User: The target is a zinc-binding dehydrogenase from Amycolatopsis acidicola, and the binder is a nanobody.
Target sequence: MRAGQKVGIIGLGGLGQMGTRIAVLQGASVFVAEKKEQIWPLAKELGADGVAGDIAAFAGEQLDVIIDFAGFGTTTAAAIETVRDFGTVVQVGMGRLSAELPTGTLVFKQVTLVGSRSGTVGNIAAVYDLFATGDLTAKISPITFEEIPDALERLRKGDVDGRFVAVYP
Starting nanobody, the first baseline: QVQLVESGGGLVQPGRSLRLSCAASGYTGIIIWAAWYRQAPGKQRELVASIFLDGLTLYADSVKGRFTISRDNGKNTVYLQMNSLKPEDTAVYYCNVDDTDYWGQGTQVTVSS

Predicted complex (target, then binder):
């Protein structure tokens, strides 16, 4: 269990659902921003600690990492404004291919902004890349894809001593 | 490359049932997450249900209690059992796996008297 880790998730599409569930199962406190209020109940079912229409609602939580699965530029900018000082923003979504960013805020808060690549069958790799960036990373035990269901079950039962990473052949 | 083929749609009366299937070919790994979406004419595609490898299922409020998503462990096949169908369920239904950008043609479901 990663004590004290606070993670923001922007967007609750398939990648956002996967990112939310994995972060919750790793013991993070998870805060979800999703514009579509009709799917807000899904955040709770995934185990999120909060949901709102805009990540800025969680400015007071001191989020260690914000992962932007939407990528509308405005979401990226809002993540930089919202994440804690010295925090990390991970850009995954490509809803827009360019954006204006609050560069002053980036500098003054010393925010780390990183891109995370997503491929056609590499969406799982994108999730593992999130665990390699910023404060989300911890001790990692290698596992295969075939072991993921068992690893998730052990995490759900509270039998955690670290993190799991699927090892690709 | 992944190819998705949806089937099982049709024209049915309100209150009846349909079972949709989605066959995923060309996928070499284990599917971690799968979902059904639907799109009615003039509307945006919306999430209907999703299922995780660990068995967690999620449903849109509009279908909760009526629809059941499931998967076949050995066949890379995802199902949607649709009970108590209503006219507002009329749409083209699409499956997706692991949030890839691969989409099939979908299968039409029409619920009408």
């Amino acid at each position: 269990m990663r004590a004290g880790q606070k993670v923001g998730i922007i967007g609750l599409g398939g990648l956002g659902q996967m990112g939310t569930r994995i972060a919750v199962l790793q013991g993070a406190s998870v805060f979800v921003a999703e514009k579509k209020e009709q799917i807000w109940p899904l955040a709770k079912e995934l185990g999120a600690d909060g949901v709102a229409g805009d990540i800025a609602a969680f400015a007071g939580e001191q989020l260690d990492v914000i992962i932007d699965f939407a990528g509308f530029g405005t979401t990226t900018a809002a993540a930089i404004e919202t994440v804690r000082d010295f925090g990390t923003v991970v850009q995954v979504g490509m809803g827009r291919l360019s954006a204006e960013l609050p560069t002053g805020t980036l500098v003054f808060k010393q925010v780390t902004l990183v891109g995370s690549r997503s491929g056609t069958v590499g969406n799982i790799a994108a999730v593992y890349d999130l665990f390699a960036t910023g404060d989300l990373t911890a001790k990692i035990s290698p596992i295969t894809f075939e072991e993921i269901p068992d690893a998730l079950e052990r995490l759900r039962k509270g039998d955690v001593d670290g993190r799991f990473v699927a090892v690709y052949p | 490359q992944v190819q998705l083929v949806e089937s099982g749609g049709g024209l049915v009366q309100p209150g009846r049932s349909l079972r949709l299937s989605c066959a995923a070919s060309g996928y070499t790994g284990i599917i971690i997450w799968a979902a059904w979406y639907r799109q009615a004419p003039g509307k945006q595609r919306e999430l209907v249900a999703s299922i995780f490898l660990d068995g967690l299922t999620l449903y849109a409020d509009s279908v909760k209690g009526r629809f059941t998503i499931s998967r076949d462990n050995g066949k890379n096949t995802v199902y949607l059992q649709m009970n108590s169908l209503k006219p507002e369920d009329t749409a083209v239904y699409y499956c997706n796996v692991d949030d890839t950008d691969y989409w099939g043609q979908g299968t039409q479901v029409t619920v009408s008297s």
The structures and outcomes discussed here all come from a structure prediction model, and none has been confirmed by experiment. How would you describe the impact of p.Trp33Phe/p.Leu58Arg/p.Asp99Val/p.Tyr102His on binding?

Advisor: Negative, most likely, and by a large margin, so the baseline stays as it is. In the baseline, Trp33 in CDR1 lies against the target's Gly14, Gln17 and Met18 and hydrogen-bonds to Gln17. Leu58 in CDR2 covers the target's Glu45 and Leu46. Asp99 in CDR3 touches Gly14 and Leu15, and its side chain hydrogen-bonds to the backbone of Leu15. Tyr102, also in CDR3, has no steady contact. For the mutant, the model finds no placement it trusts, so there are no new contacts to read. One plausible factor is that valine cannot make the hydrogen bond Asp99 makes, but the four substitutions are not separated.

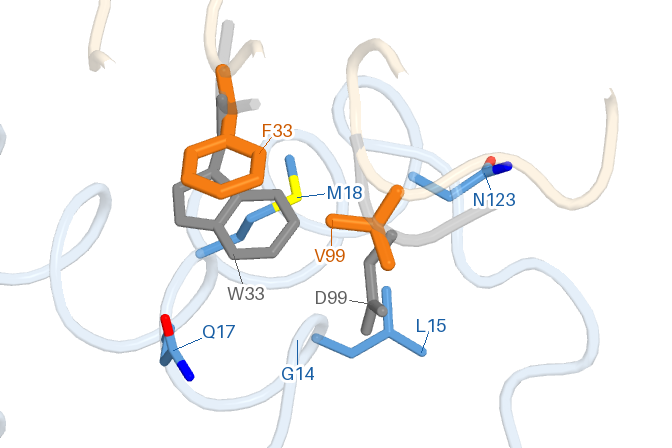
Close-up of p.Asp99Val and p.Trp33Phe, with the old side chains in gray, the new ones in orange and the target's Gly14, Leu15, Gln17, Met18 and Asn123 in blue. In every panel, a dashed line is a polar contact in that particular model; the text counts only contacts that most of the models share.

User: From the same baseline, determine whether the p.Ile30Leu/p.Asp54Trp/p.Asp99Ser/p.Thr100Leu variant retains, exceeds or falls short of its binding.

Advisor: It is predicted to fall far short, and the baseline is unchanged. Asp54 in CDR2 starts out in a salt bridge with the target's Arg21, while Asp99 holds the Leu15 backbone as before. Ile30 in CDR1 and Thr100 in CDR3 make no steady contact. Again the mutant has no reliable modelled position. Tryptophan carries no negative charge to pair with Arg21, which probably hurts, though the loss cannot be pinned on that substitution alone.

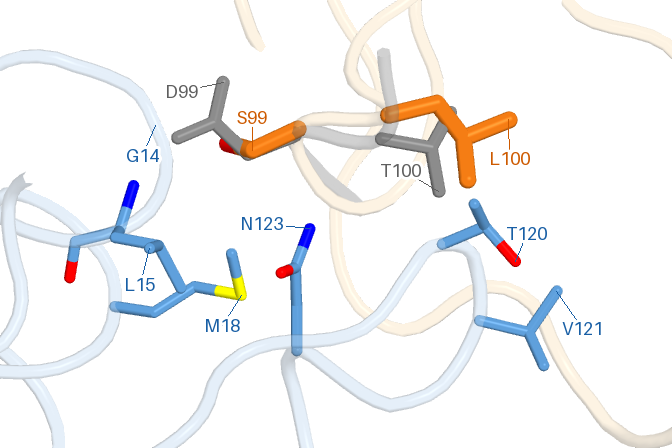
Close-up of p.Asp99Ser and p.Thr100Leu, with the variant laid onto the earlier design's pose and the target's Gly14, Leu15, Met18, Thr120, Val121 and Asn123 drawn.

User: Predict the direction in which p.Leu56Met/p.Tyr102Phe shifts affinity for the target.

Advisor: Upward; affinity likely rises, and this mutant becomes the baseline. Leu56 in CDR2 rests on the target's Arg21. Met56 keeps that contact and adds the target's Leu46. In CDR3, Tyr102 has no steady contact, while Phe102 just grazes the target's Thr120. Methionine's long, apolar side chain may be what lets it cover Leu46 as well, but the two substitutions arrive together, so neither can claim the gain.

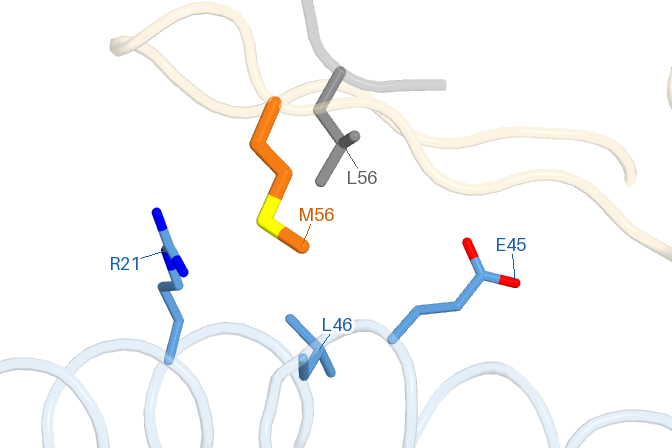
Close-up of p.Leu56Met, with the target's Arg21, Glu45 and Leu46 drawn.

User: On the new baseline, does p.Gly29Phe/p.Ile32Leu/p.Leu58Ile weaken binding?

Advisor: Yes, the model expects it to, and severely; the baseline is kept. The contacts are mixed. Gly29 in CDR1 touches nothing, whereas Phe29 reaches the target's Val121, Ile124, Phe145 and Tyr168. Residue 32, also in CDR1, keeps Ile124 but trades the target's Met18 for Val127. At position 58, isoleucine keeps Leu42 and Glu45 but loses Gln17 and Leu46.

The whole binder also shifts. Trp33 no longer packs against Gln17, Ser50 in CDR2 loses its hydrogen bond to Gln17, and Phe52 in CDR2 leaves Met18. Asp54, Met56 and Asp98 pick up new contacts with the target's Leu25, Glu45 and Met18, respectively. A bulky phenylalanine in place of glycine may push the loop into this new position, at the expense of contacts around Gln17.

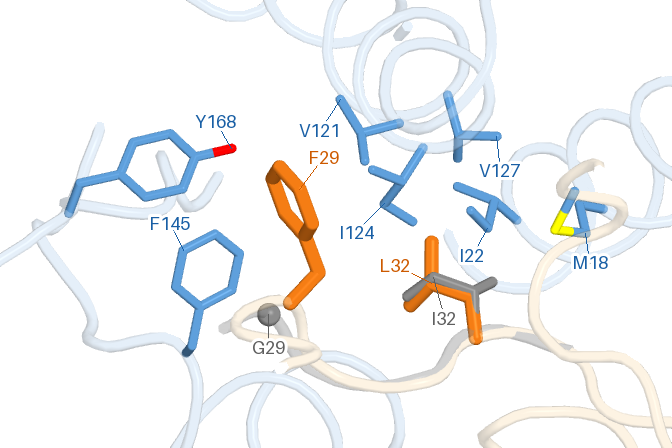
Close-up of p.Ile32Leu and p.Gly29Phe, with the old binder laid onto the new pose and the target's Met18, Ile22, Val121, Ile124, Val127, Phe145 and Tyr168 drawn.

User: Evaluate p.Gly29Asn/p.Trp33Thr/p.Asp101His: better binder, worse binder or equivalent?

Advisor: Worse binder, by a wide predicted margin, so the baseline stands. Gly29 and Asp101, in CDR1 and CDR3, have no steady contact to lose. Trp33 does: it covers the target's Gly14, Gln17 and Met18 and hydrogen-bonds to Gln17. The model cannot place this mutant with confidence. Threonine is much smaller and not aromatic, so it probably cannot cover the same surface, though the other two substitutions may contribute.

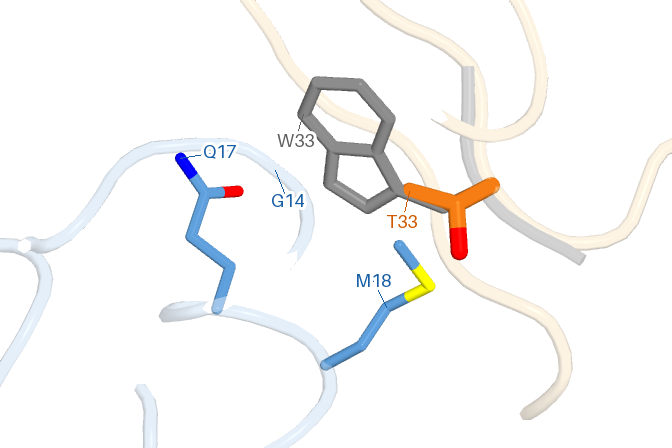
Close-up of p.Trp33Thr, with the variant laid onto the earlier design's pose and the target's Gly14, Gln17 and Met18 drawn.

User: How would you describe the impact of p.Thr28His/p.Tyr59Ile on binding?

Advisor: Negligible, most likely, and the baseline is not replaced. Residue 28 in CDR1 has no steady contact as either threonine or histidine. Residue 59 in CDR2 only brushes the target's Leu42 and Glu45, as tyrosine and as isoleucine alike. The modelled pose moves somewhat, but these two positions contribute little before or after, which fits the flat result.

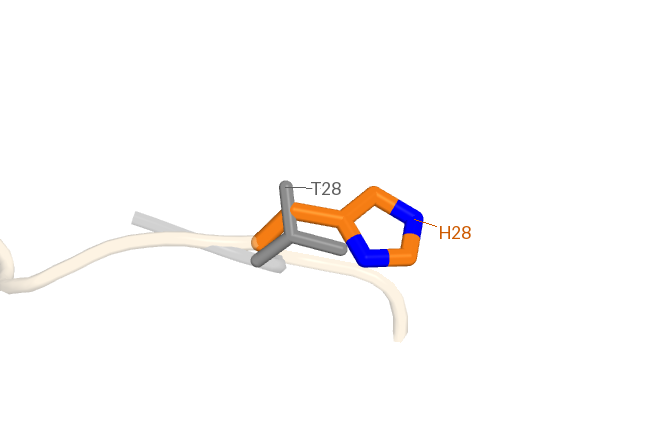
Close-up of p.Thr28His, with the old binder laid onto the new pose and no target residue close enough to be drawn.

User: Determine whether the p.Tyr59Phe/p.Asp98Leu variant retains, exceeds or falls short of the baseline's binding.

Advisor: It falls well short, according to the prediction, and the baseline remains. Tyr59 has only its light touch on the target's Leu42 and Glu45. Asp98 in CDR3 packs against the target's Ile124. No dependable pose emerges for the mutant. On paper, leucine should suit an isoleucine neighbor better than a charged aspartate does, so the contacts do not explain this drop.

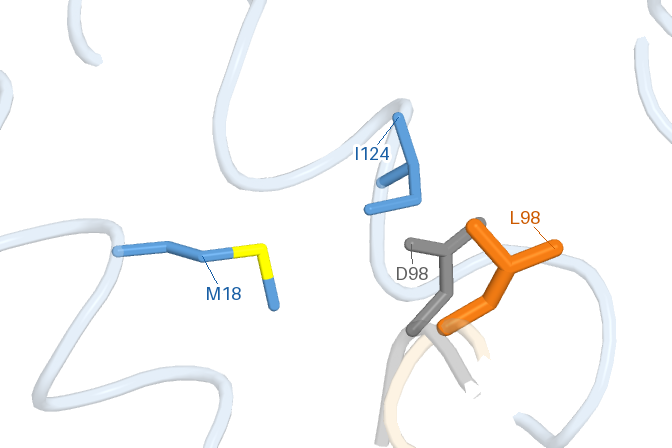
Close-up of p.Asp98Leu, with the variant laid onto the earlier design's pose and the target's Met18 and Ile124 drawn.

User: Predict the direction in which p.Phe52Leu/p.Leu53Phe/p.Met56Leu/p.Thr100Tyr shifts affinity for the target.

Advisor: Upward; affinity likely rises, and all four substitutions carry forward into a new baseline. In CDR2, Leu52 keeps Phe52's contacts with the target's Gln17, Arg21 and Leu46 but gives up Met18. Next to it, Leu53 has no steady contact, whereas Phe53 packs against the target's Arg21, Ile22 and Leu25. Leu56 holds the same Arg21 and Leu46 that Met56 does. In CDR3, Thr100 barely reaches the target's Thr120, and Tyr100 packs against it.

The pose shifts as well. The clearest new contact is Phe53's, where a large apolar ring plausibly suits Ile22 and Leu25, but the gain belongs to the set of four.

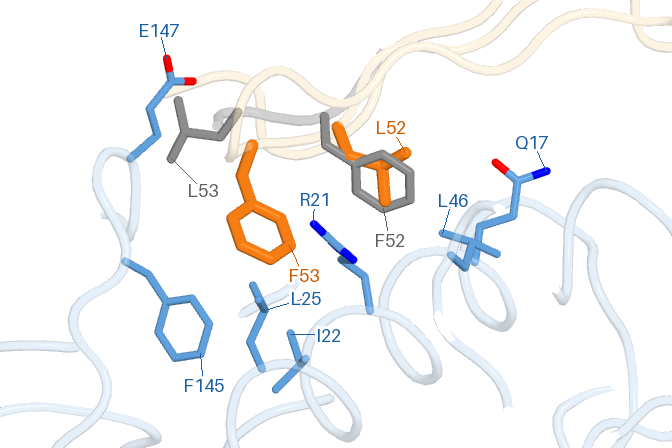
Close-up of p.Phe52Leu and p.Leu53Phe, with the old binder laid onto the new pose and the target's Gln17, Arg21, Ile22, Leu25, Leu46, Phe145 and Glu147 drawn.

User: On this baseline, does p.Ile32Met/p.Leu52Trp/p.Phe53Glu weaken binding?

Advisor: Yes, it very likely does, and heavily; the baseline holds. Ile32 now sits on the target's Met18, Leu52 on Gln17, Arg21 and Leu46, and Phe53 on Arg21, Ile22 and Leu25. The model offers no trustworthy pose once all three change. Glutamate could in principle attract Arg21, but its charge is a poor match for Ile22 and Leu25, which may be part of the problem. The three effects are not separated.

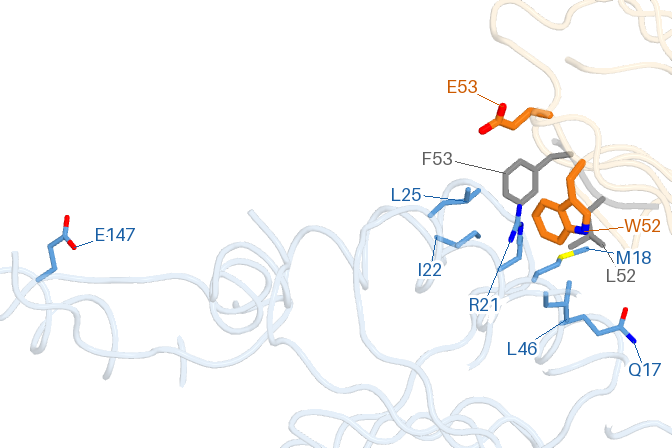
Close-up of p.Leu52Trp and p.Phe53Glu, with the target's Gln17, Met18, Arg21, Ile22, Leu25, Leu46 and Glu147 drawn.

User: Evaluate p.Ile30Ser/p.Ile32Phe/p.Tyr100Ser: better binder, worse binder or equivalent?

Advisor: Better binder, by prediction, and it becomes the baseline. Ile30 packs against the target's Glu147, while Ser30 only skims Ala151. Phe32 keeps Ile32's contact with the target's Met18 and adds Ile124. Tyr100 packs against the target's Thr120; Ser100 makes only faint contact with Thr120 and Asn123. Two of the three positions therefore lose contact, and only residue 32 gains it. Phenylalanine's broad apolar ring plausibly suits Met18 and Ile124, but the substitutions are never tested apart.

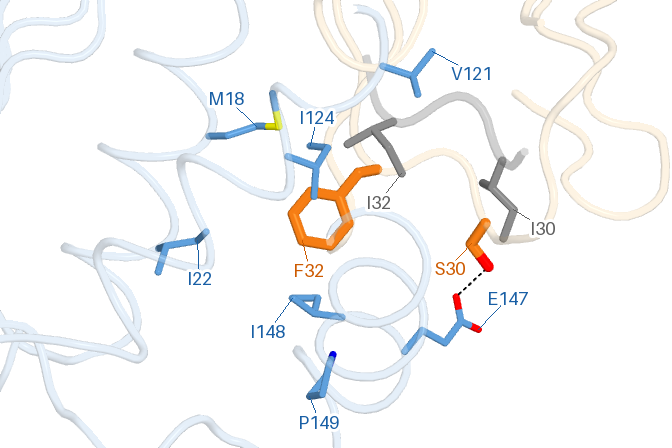
Close-up of p.Ile32Phe and p.Ile30Ser, with the target's Met18, Ile22, Val121, Ile124, Glu147, Ile148 and Pro149 drawn.

User: How would you describe the impact of p.Leu52Phe/p.Asp99Trp on binding?

Advisor: Negative, most likely, and strongly so; the baseline does not change. Phe52 keeps the target's Gln17 and Leu46 but loses Arg21. Asp99 in this baseline packs on Gly14 and Leu15, its side chain hydrogen-bonds to the Leu15 backbone, and its own backbone hydrogen-bonds to the target's Asn123. Trp99 instead packs on Gly14, Gln17 and Met18, without those hydrogen bonds.

The pose moves, and Trp33 loses its packing on Gly14 and Gln17 along with its hydrogen bond to Gln17. Asp54 gains a contact with Leu25. A bulky Trp99 probably competes with Trp33 for the same patch, though Phe52 may share the blame.

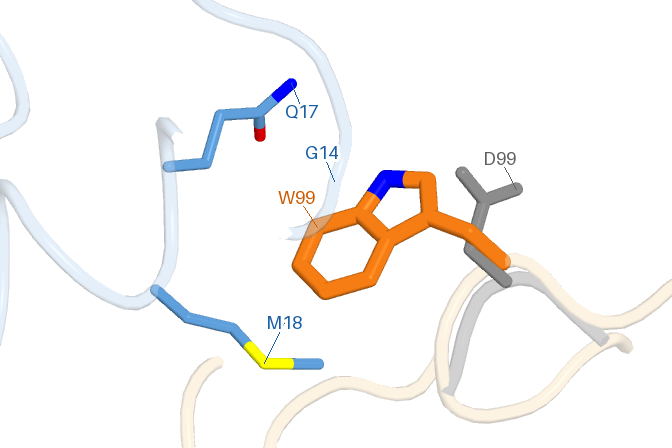
Close-up of p.Asp99Trp, with the old binder laid onto the new pose and the target's Gly14, Gln17 and Met18 drawn.

User: Determine whether the p.Thr28Glu/p.Gly29Tyr/p.Asp98Phe/p.Ser100Glu variant retains, exceeds or falls short of the baseline's binding.

Advisor: It is expected to fall short, clearly though not drastically, and the baseline stays. Thr28 grazes the target's Arg154, Asp98 packs on Ile124, and Ser100 brushes Thr120 and Asn123. None of the replacements at these positions has a steady contact, and residue 29 has none before or after. The lost Ile124 contact is the most substantial of these, but why an apolar phenylalanine fails to keep it is not clear from the contacts.

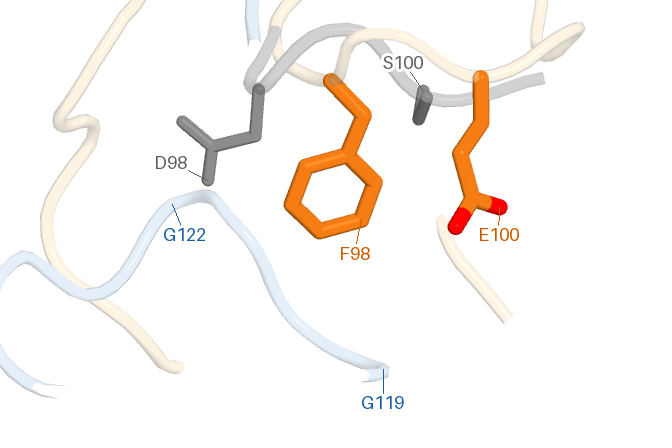
Close-up of p.Asp98Phe and p.Ser100Glu, with the old binder laid onto the new pose and the target's Gly119 and Gly122 drawn.

User: Predict the direction in which p.Leu56Thr/p.Asp98Ala shifts affinity for the target.

Advisor: Downward; affinity likely drops, by a clear amount, and the baseline is retained. Leu56 packs on the target's Arg21 and Leu46, while Thr56 barely meets either. Ala98 gives up Asp98's contact with Ile124 but packs on Gly122 and forms a backbone-to-backbone hydrogen bond with it.

Elsewhere, Phe53 gains Met18 and Ile124, and Asp99 gains a hydrogen bond to the Gly14 backbone. Against that, Leu52 loses Leu46, Asp54 loses its packing on Arg21, and Asp99 loses its packing on Leu15. Threonine is smaller and more polar than leucine, which may explain the weaker cover at 56, but the share owed to each substitution is unknown.

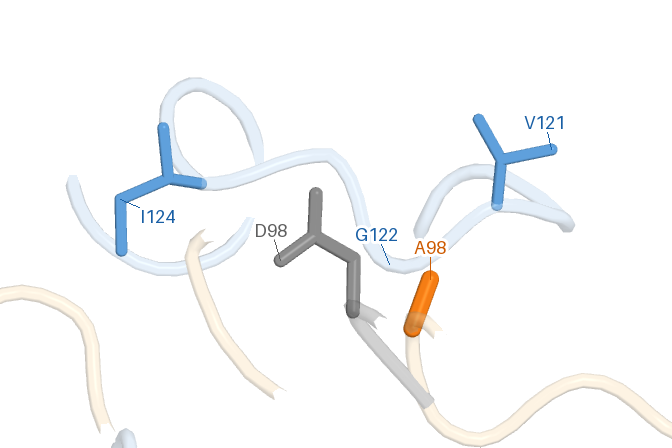
Close-up of p.Asp98Ala, with the target's Val121, Gly122 and Ile124 drawn.

User: Does p.Gly29Asp/p.Leu58Met weaken binding?

Advisor: Yes, the prediction is a large loss, and the baseline is kept. Residue 29 has no steady contact as glycine or aspartate. Leu58 packs on the target's Gln17, Leu42, Glu45 and Leu46, but Met58 keeps only Leu42. Leu52 also drops Gln17 and Leu46, and Lys64 in the framework loses its salt bridge with Glu45. New contacts from Leu52 to Met18 and from Phe53 to Leu152 do not make up for this. Methionine is apolar too, so polarity alone cannot be the reason; leucine's shape may simply fit better here.

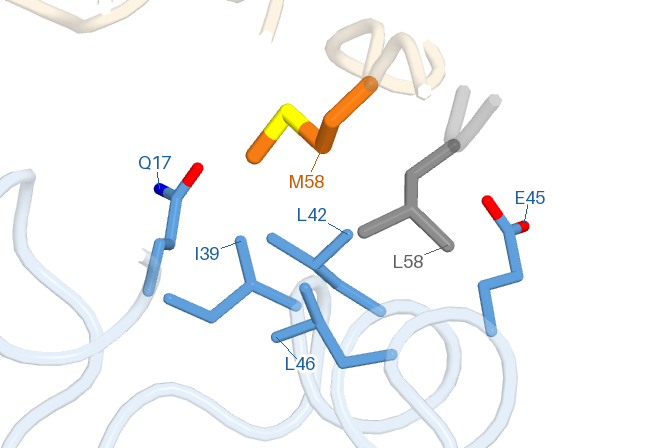
Close-up of p.Leu58Met, with the target's Gln17, Ile39, Leu42, Glu45 and Leu46 drawn.

User: Evaluate p.Leu52Val/p.Asp54Ser/p.Asp101Ser: better binder, worse binder or equivalent?

Advisor: Worse binder, with a large predicted drop, so the baseline is unchanged. Leu52 covers the target's Gln17, Arg21 and Leu46. Asp54 packs on Arg21 and forms a salt bridge with it, and Asp101 barely touches Thr120. The model settles on no convincing pose for the mutant. Serine has no charge to offer Arg21, a likely contributor, but the shorter Val52 and the change at 101 cannot be ruled out.

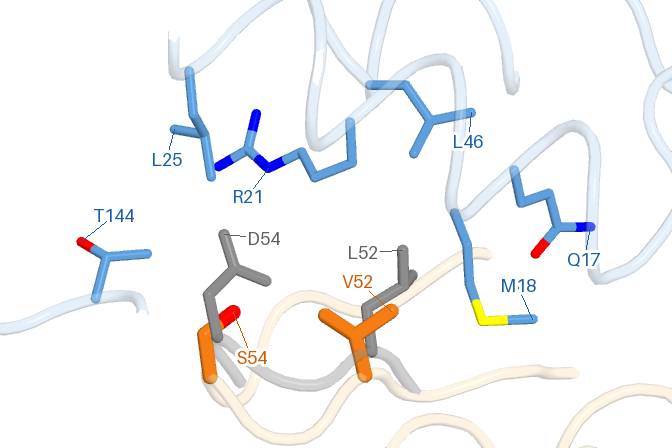
Close-up of p.Leu52Val and p.Asp54Ser, with the variant laid onto the earlier design's pose and the target's Gln17, Met18, Arg21, Leu25, Leu46 and Thr144 drawn.

User: Which design is the best overall, and how does it compare with the start?

Advisor: It is the p.Ile30Ser/p.Ile32Phe/p.Tyr100Ser mutant, built on the two earlier improvements. It is predicted to be far better than the starting design, with a confidently modelled interface. Relative to the start, it carries p.Ile30Ser/p.Ile32Phe/p.Phe52Leu/p.Leu53Phe/p.Thr100Ser/p.Tyr102Phe, and residue 56 is leucine again.
Final design: QVQLVESGGGLVQPGRSLRLSCAASGYTGSIFWAAWYRQAPGKQRELVASILFDGLTLYADSVKGRFTISRDNGKNTVYLQMNSLKPEDTAVYYCNVDDSDFWGQGTQVTVSS

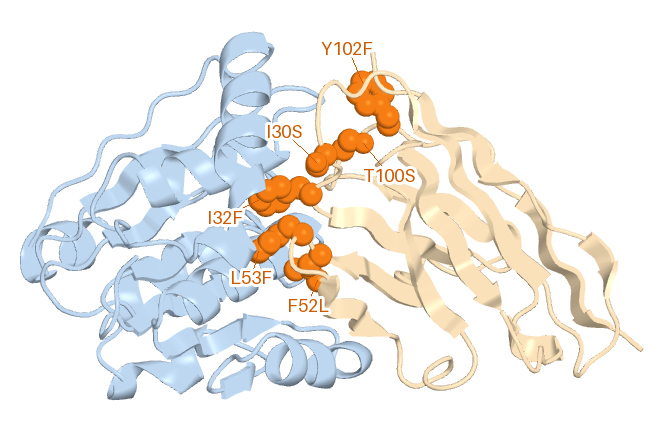
The whole final complex, with the target in pale blue, the binder in pale orange and the side chains that differ from the start as orange spheres.

User: So what does this target want from a binder?

Advisor: The predictions favor an apolar surface pinned by a few polar contacts. At the center, Trp33 covers the target's Gly14, Gln17 and Met18 and hydrogen-bonds to Gln17; both mutants that replace it do far worse. Beside it, position 32 seems to prefer phenylalanine, facing Met18 and Ile124, over isoleucine, leucine or methionine, though always with other changes alongside.

In CDR2, an apolar side chain suits positions 52, 53, 56 and 58. Leucine at 58 looks hardest to replace, since arginine, isoleucine and methionine all accompany large losses. Phe53 suits Ile22 and Leu25, and position 56 accepts leucine or methionine, while threonine there comes with a loss.

Charge matters at a few points. Asp54 should stay acidic to pair with the target's Arg21, and Asp99 should stay to hold the Leu15 backbone. Lys64 pairs with Glu45 and is never varied. Asp98 is also best left alone, although its contact with Ile124 does not explain why.

The predictions advise against bulk at 29 and 99, and against trading away Trp33 or the acids at 54 and 99. Positions 28 and 59 look more tolerant, at least for the histidine and isoleucine tried together. Most substitutions are tested in groups, so these are leanings to check one at a time, and then at the bench.